The target is a type II toxin-antitoxin system RelE/ParE family toxin from Bacteroidota.

Target sequence: MDIKFRDTLLADLYTGKSVADKRFKSNKRLIEKYVKTVNKLKYATRIEDLFRLNSLNYEKLIGDRAGFSSVRIDDKYRLIFEEVADPETQQVILLFLEEISNHYS

Starting minibinder sequence: SLSAAERFIEKFVKLAAELGLSEEEARAQAEEIVKELKEAKAKGASKSELVKIQAAGSLDLLSKGPKTWAAKRMISNFLKEAAKKIKDIVAS

Backbone model:
């Protein structure tokens, strides 16, 4: 599935550029886990393929974040994203990466 | 009466203004998106490809606005509505 980034932080982390964000600055292991997580999303053919990857812990969000989904990066961080679907087929055609959250709830 | 392309442009500019972004830059970006959509359609782009072009072009500007969940939801709703009208936009 095609990937687009909400902002330059998420794109820079993925492409290996230096970032100023304190969570990731000098945290090579976390950056590698983020990149691997994005690659799992990118190389999945269908959104349903994510449901079976237990390491991703795919979830649809509720409340203030209703309409967004999340997957696990590590024990502390989750990647929040939106699924853009073809309105006729309902097939997910693009994942829009919104943010990295350090809270499960 | 406004065409579907003109409605897309006006809704885009209104949303950008609500997000505190320049209306002049928003109008230029929305017009460029419509131009790109029509060019891609003329080259045989699928509906799926047109939806992706619209979403990417919109986010190039709108992502510069506030990072609040309220702003993200406003942008999400706009992208969904524009996707539903993508064929009408390119036909106008």

All structures and effects on binding described here were computed predictions, not laboratory measurements.

## Step 1: K52E

K52E reversed the charge of a lysine on binder helix 3 that formed a salt bridge with target D2 and lay against target I93. The variant was far inferior by the score, so the starting design remained the reference, the best design so far. No reliable binding pose emerged, probably because an attraction to D2 had become a repulsion.

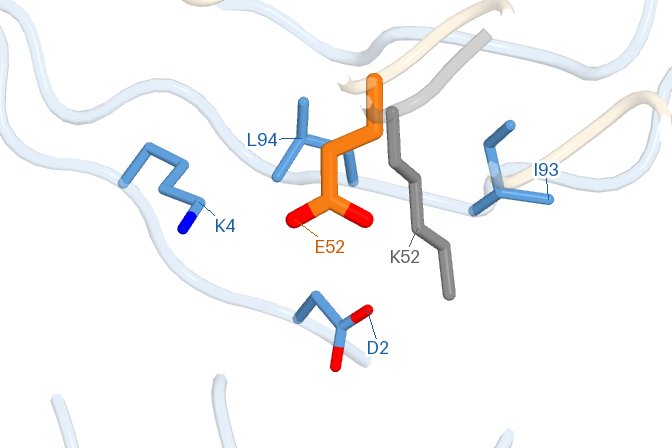
K52E, with the old side chain in gray, the new one in orange and target D2, K4, I93 and L94 in blue. In every panel, a dashed line is a polar contact in that particular model; the text counts only contacts that most of the models share.

## Step 2: A55K

A55K put a long, positive side chain on helix 3, where alanine had only grazed target L94. By the score, this was much inferior to the reference. The binder could no longer be placed with confidence, which suggested that lysine's bulk or charge did not fit there.

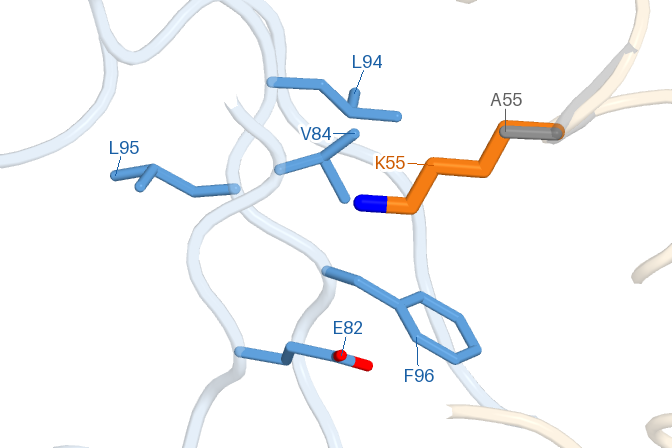
A55K, with the variant laid onto the earlier pose beside target E82, V84, L94, L95 and F96.

## Step 3: K80Y

K80Y replaced a helix 4 lysine that had no lasting contact with the target. The score was essentially unchanged, and the substitution was not kept. Tyrosine found no stable partner either, so the position seemed to contribute little. Contacts gained elsewhere, including a salt bridge from binder D60 to target K4, brought no net benefit.

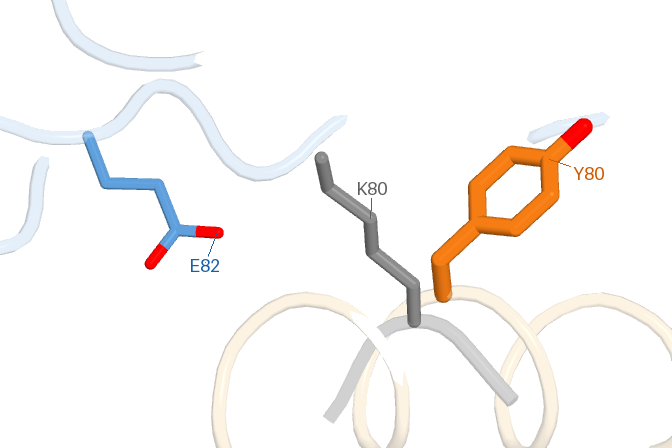
K80Y, shown with target E82.

## Step 4: S48G

S48G removed the small helix 3 side chain that rested on target I93. The variant scored about level with the reference, and serine stayed. Glycine only brushed target D86 and I93, implying that the serine's contact was worth little.

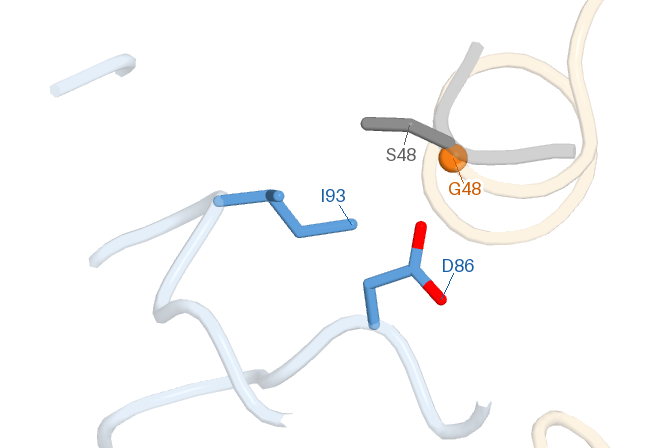
S48G, shown with target D86 and I93.

## Step 5: A55E

A55E introduced an acid in place of the alanine that lightly touched target L94. It proved far inferior by the score, and no dependable pose was found. Since both charges had now fared badly here, size or the cost of burying a charge was a likelier cause than its sign.

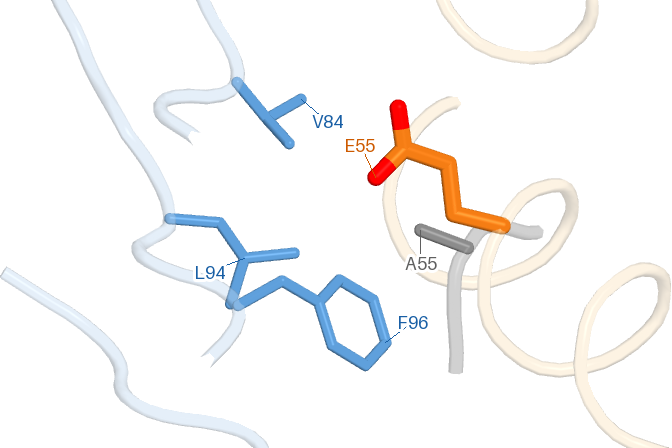
A55E, shown with target V84, L94 and F96.

## Step 6: K72Q

K72Q neutralized a helix 4 lysine that leaned on target F68 and E98, paired with target E99 and sat near the target's positive R6. The result was inferior by the score. Glutamine kept only the F68 contact, and binder S76 lost its hydrogen bond to target E82. Losing the salt bridge apparently outweighed any relief from repulsion by R6.

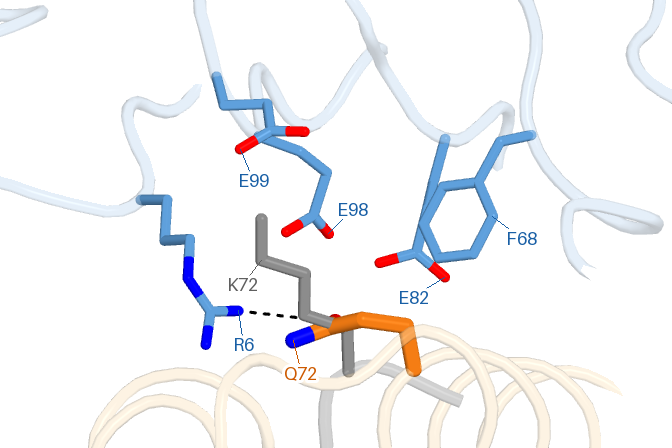
K72Q, shown with target R6, F68, E82, E98 and E99.

## Step 7: V51I

V51I added one carbon to a helix 3 valine that sat against target I93. This design was superior by the score and became the reference. Isoleucine held the same contact, while binder K47 gained a salt bridge to target D86 and binder A83 met target P87. The larger hydrophobic side chain may have filled the space better and settled its neighbors.

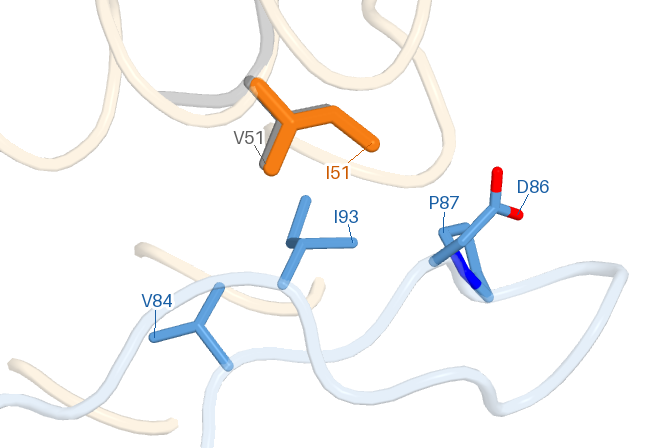
V51I, shown with target V84, D86, P87 and I93.

## Step 8: R73E

R73E, made on the V51I design, reversed the charge of a helix 4 arginine hydrogen-bonded to the backbone of target D64. The score rated it inferior. Glutamate made no persistent contact, plausibly because it cannot donate that hydrogen bond and would be repelled by the acidic D64.

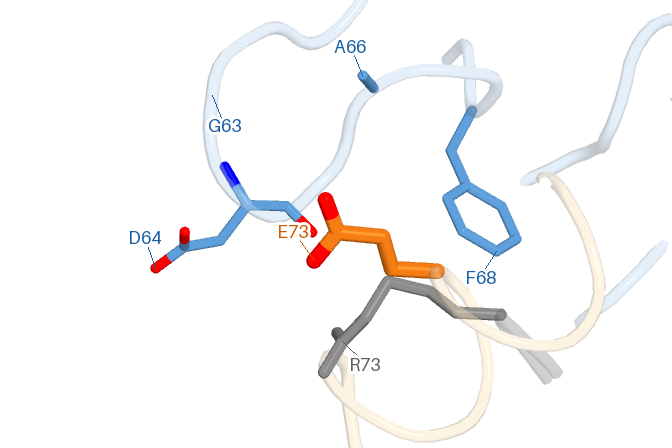
R73E, shown with target G63, D64, A66 and F68.

## Step 9: A55M

A55M placed a long, uncharged side chain where alanine skimmed target L94. It came out far inferior by the score. Methionine reached target V84 and salt bridges appeared elsewhere, but binder A83 left target P87. Together with the lysine and glutamate results, this pointed to limited room at position 55, even for a hydrophobic residue.

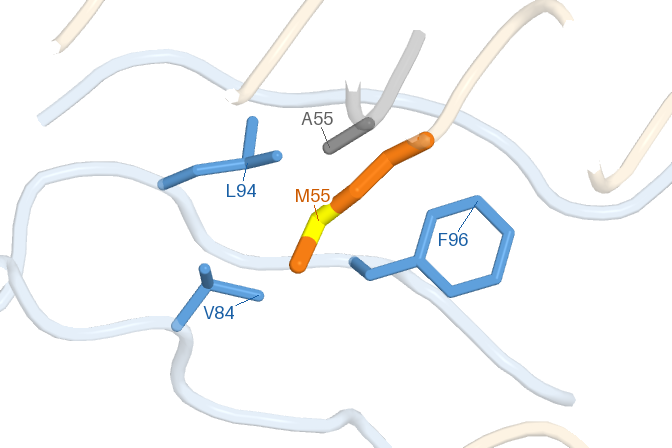
A55M, shown with target V84, L94 and F96.

## Step 10: K72V

K72V swapped in a short, branched hydrophobe for the lysine that, in this reference, touched target R6 and E98 and bridged to target E99. The variant was inferior by a wide margin in score. Valine contacted only target F68. The missing charge was the likely cause, perhaps compounded by valine's poor fit in helices.

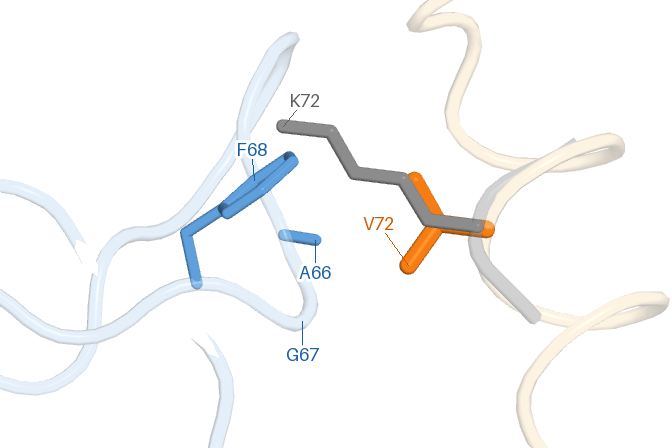
K72V, with the old binder laid onto the new pose beside target A66, G67 and F68.

## Step 11: A56Q

A56Q lengthened a helix 3 residue that made only glancing contact with target K4. Far superior by the score, it joined V51I in the reference. Glutamine itself merely grazed target K4 and L94, too little to explain the gain. The benefit may have been indirect: binder D60 formed a salt bridge with target K4, binder L59 settled against that same lysine, and binder I51 reached target D86.

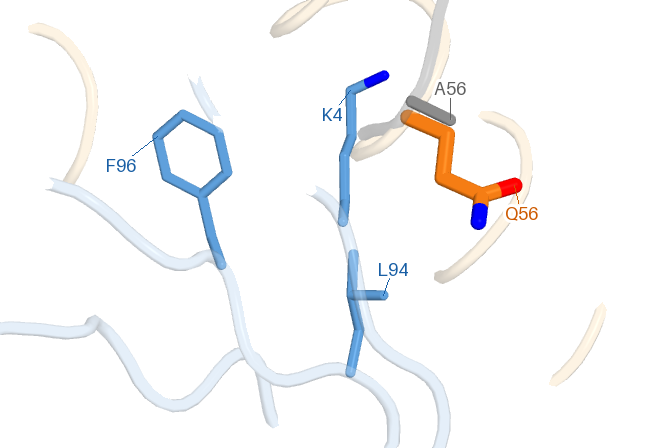
A56Q, shown with target K4, L94 and F96.

## Step 12: W69I

W69I replaced the helix 4 tryptophan nestled against target R65, F68 and I80. Compared with the new reference, it was greatly inferior by the score. Isoleucine lost those partners and touched target D64 instead, presumably being too small to span the patch that the broad ring had covered.

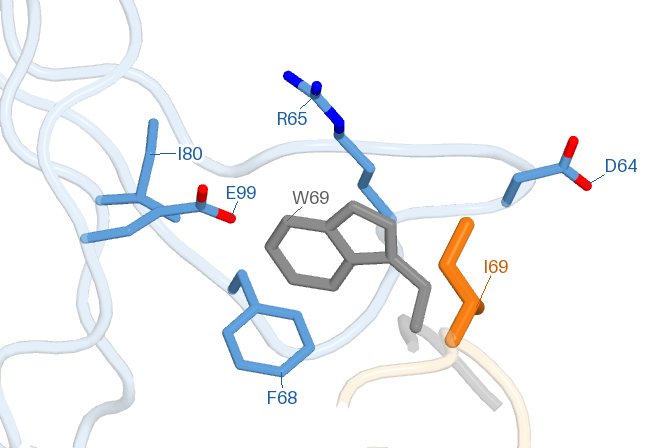
W69I, shown with target D64, R65, F68, I80 and E99.

## Step 13: W69F

W69F offered a smaller aromatic ring to the tryptophan's partners, target R65, F68 and I80. This too was far inferior by the score. Phenylalanine retained only R65, so aromatic character alone seemed insufficient without tryptophan's reach.

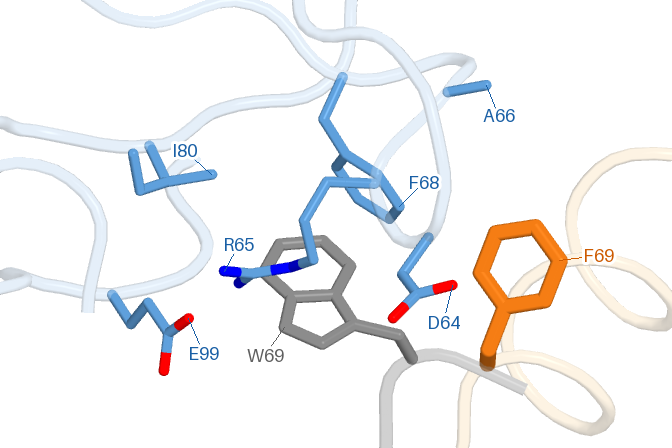
W69F, shown with target D64, R65, A66, F68, I80 and E99.

## Step 14: K72R

K72R exchanged one positive residue for another where lysine, close to target R6, rested on target F68 and formed salt bridges with target E98 and E99. The variant was superior by the score and was carried forward. Arginine had the same partners, and binder P66 lost a backbone hydrogen bond to R6, so the contacts did not explain the gain. Arginine's broader charged group may have engaged the glutamates with better geometry.

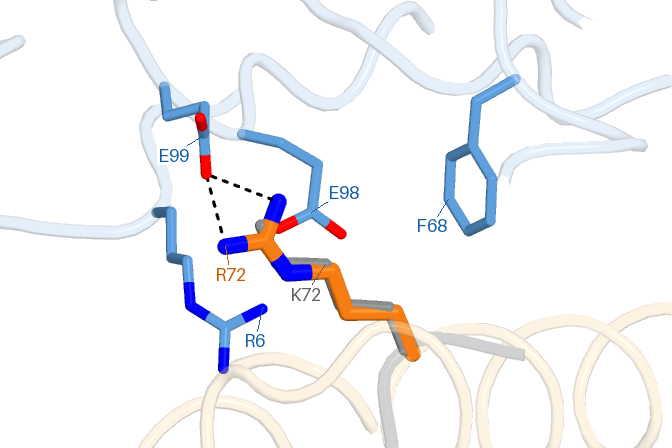
K72R, shown with target R6, F68, E98 and E99.

## Step 15: K47L

K47L put a hydrophobic residue on helix 3 in place of a lysine paired with target D86 and E88. By the score, it was far inferior to the reference. Leucine lay against E88 but could form neither salt bridge, and distant contacts with target K4 and R6 also disappeared. This acidic target loop appeared to need a positive partner at position 47.

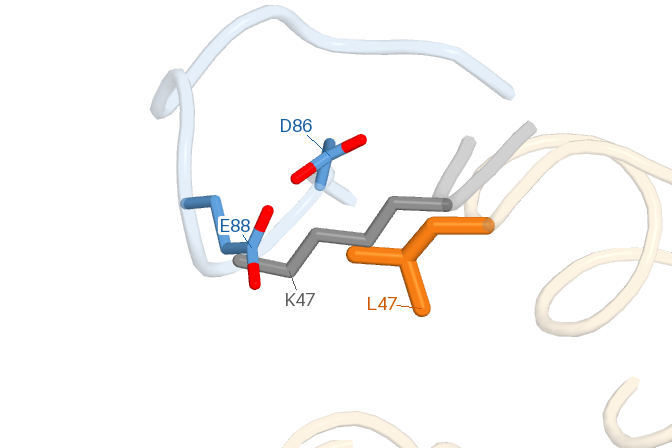
K47L, shown with target D86 and E88.

## Step 16: R72S

R72S substituted a small polar residue for the arginine that contacted target F68 and bridged to target E98 and E99. The score marked it as much inferior. Serine still touched F68 and hydrogen-bonded to target R6 and E98, but the salt bridges were gone. As with glutamine and valine, neutral contacts apparently could not replace the charge.

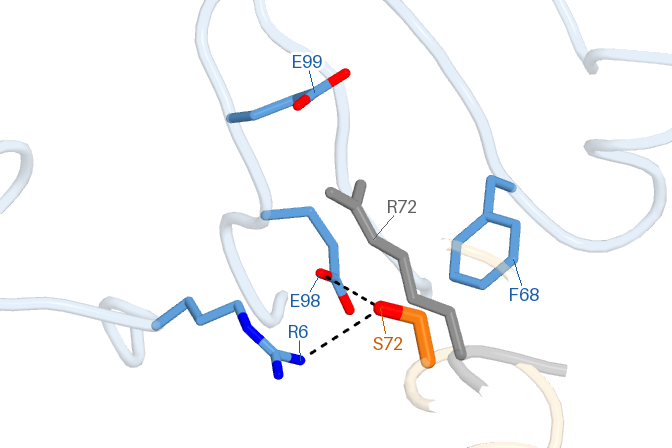
R72S, shown with target R6, F68, E98 and E99.

## Step 17: R73K

R73K placed lysine where arginine lay against target D64 and hydrogen-bonded to its backbone. The two designs were about equal by the score, and the reference kept arginine. Lysine bonded to the backbones of target G63 and D64 and touched target D64 and R65, suggesting that either positive hydrogen bond donor suited this loop.

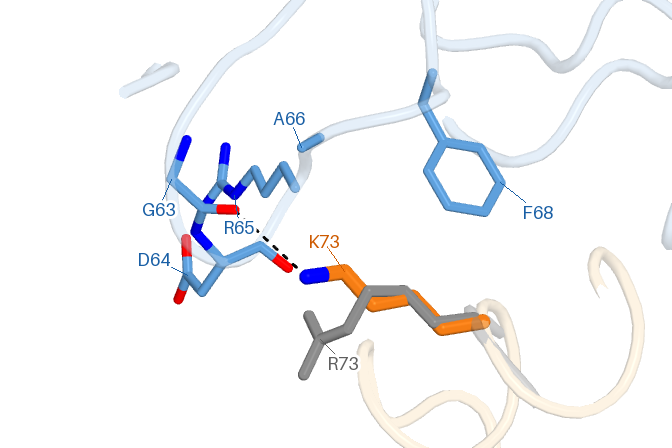
R73K, shown with target G63, D64, R65, A66 and F68.

## The final design and what the target wants

The best design overall was V51I+A56Q+K72R, which was far superior to the start by the score and had a confidently predicted interface.

Final sequence: SLSAAERFIEKFVKLAAELGLSEEEARAQAEEIVKELKEAKAKGASKSELIKIQAQGSLDLLSKGPKTWAARRMISNFLKEAAKKIKDIVAS

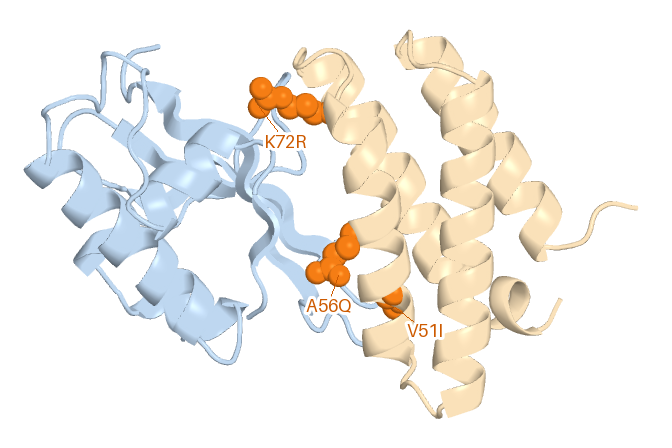
The final complex, with the target in pale blue, the binder in pale orange and the side chains of V51I+A56Q+K72R as orange spheres.

On binder helix 3, the predictions favored positive side chains at 47, facing target D86 and E88, and at 52, facing target D2. They preferred isoleucine to valine at 51, against target I93, and glutamine to alanine at 56, near target K4. Position 55 did best as a small alanine.

On binder helix 4, they favored tryptophan at 69 to cover target R65, F68 and I80, and a positive residue at 72, preferably arginine, for target E98 and E99. Either arginine or lysine served at 73, by the backbone of target D64.

Binder positions 48 and 80 each tolerated the one substitution tried. The changes to avoid, by these predictions, were enlarging 55, shrinking 69, removing the charge at 47 or 72, and placing an acid at 52 or 73.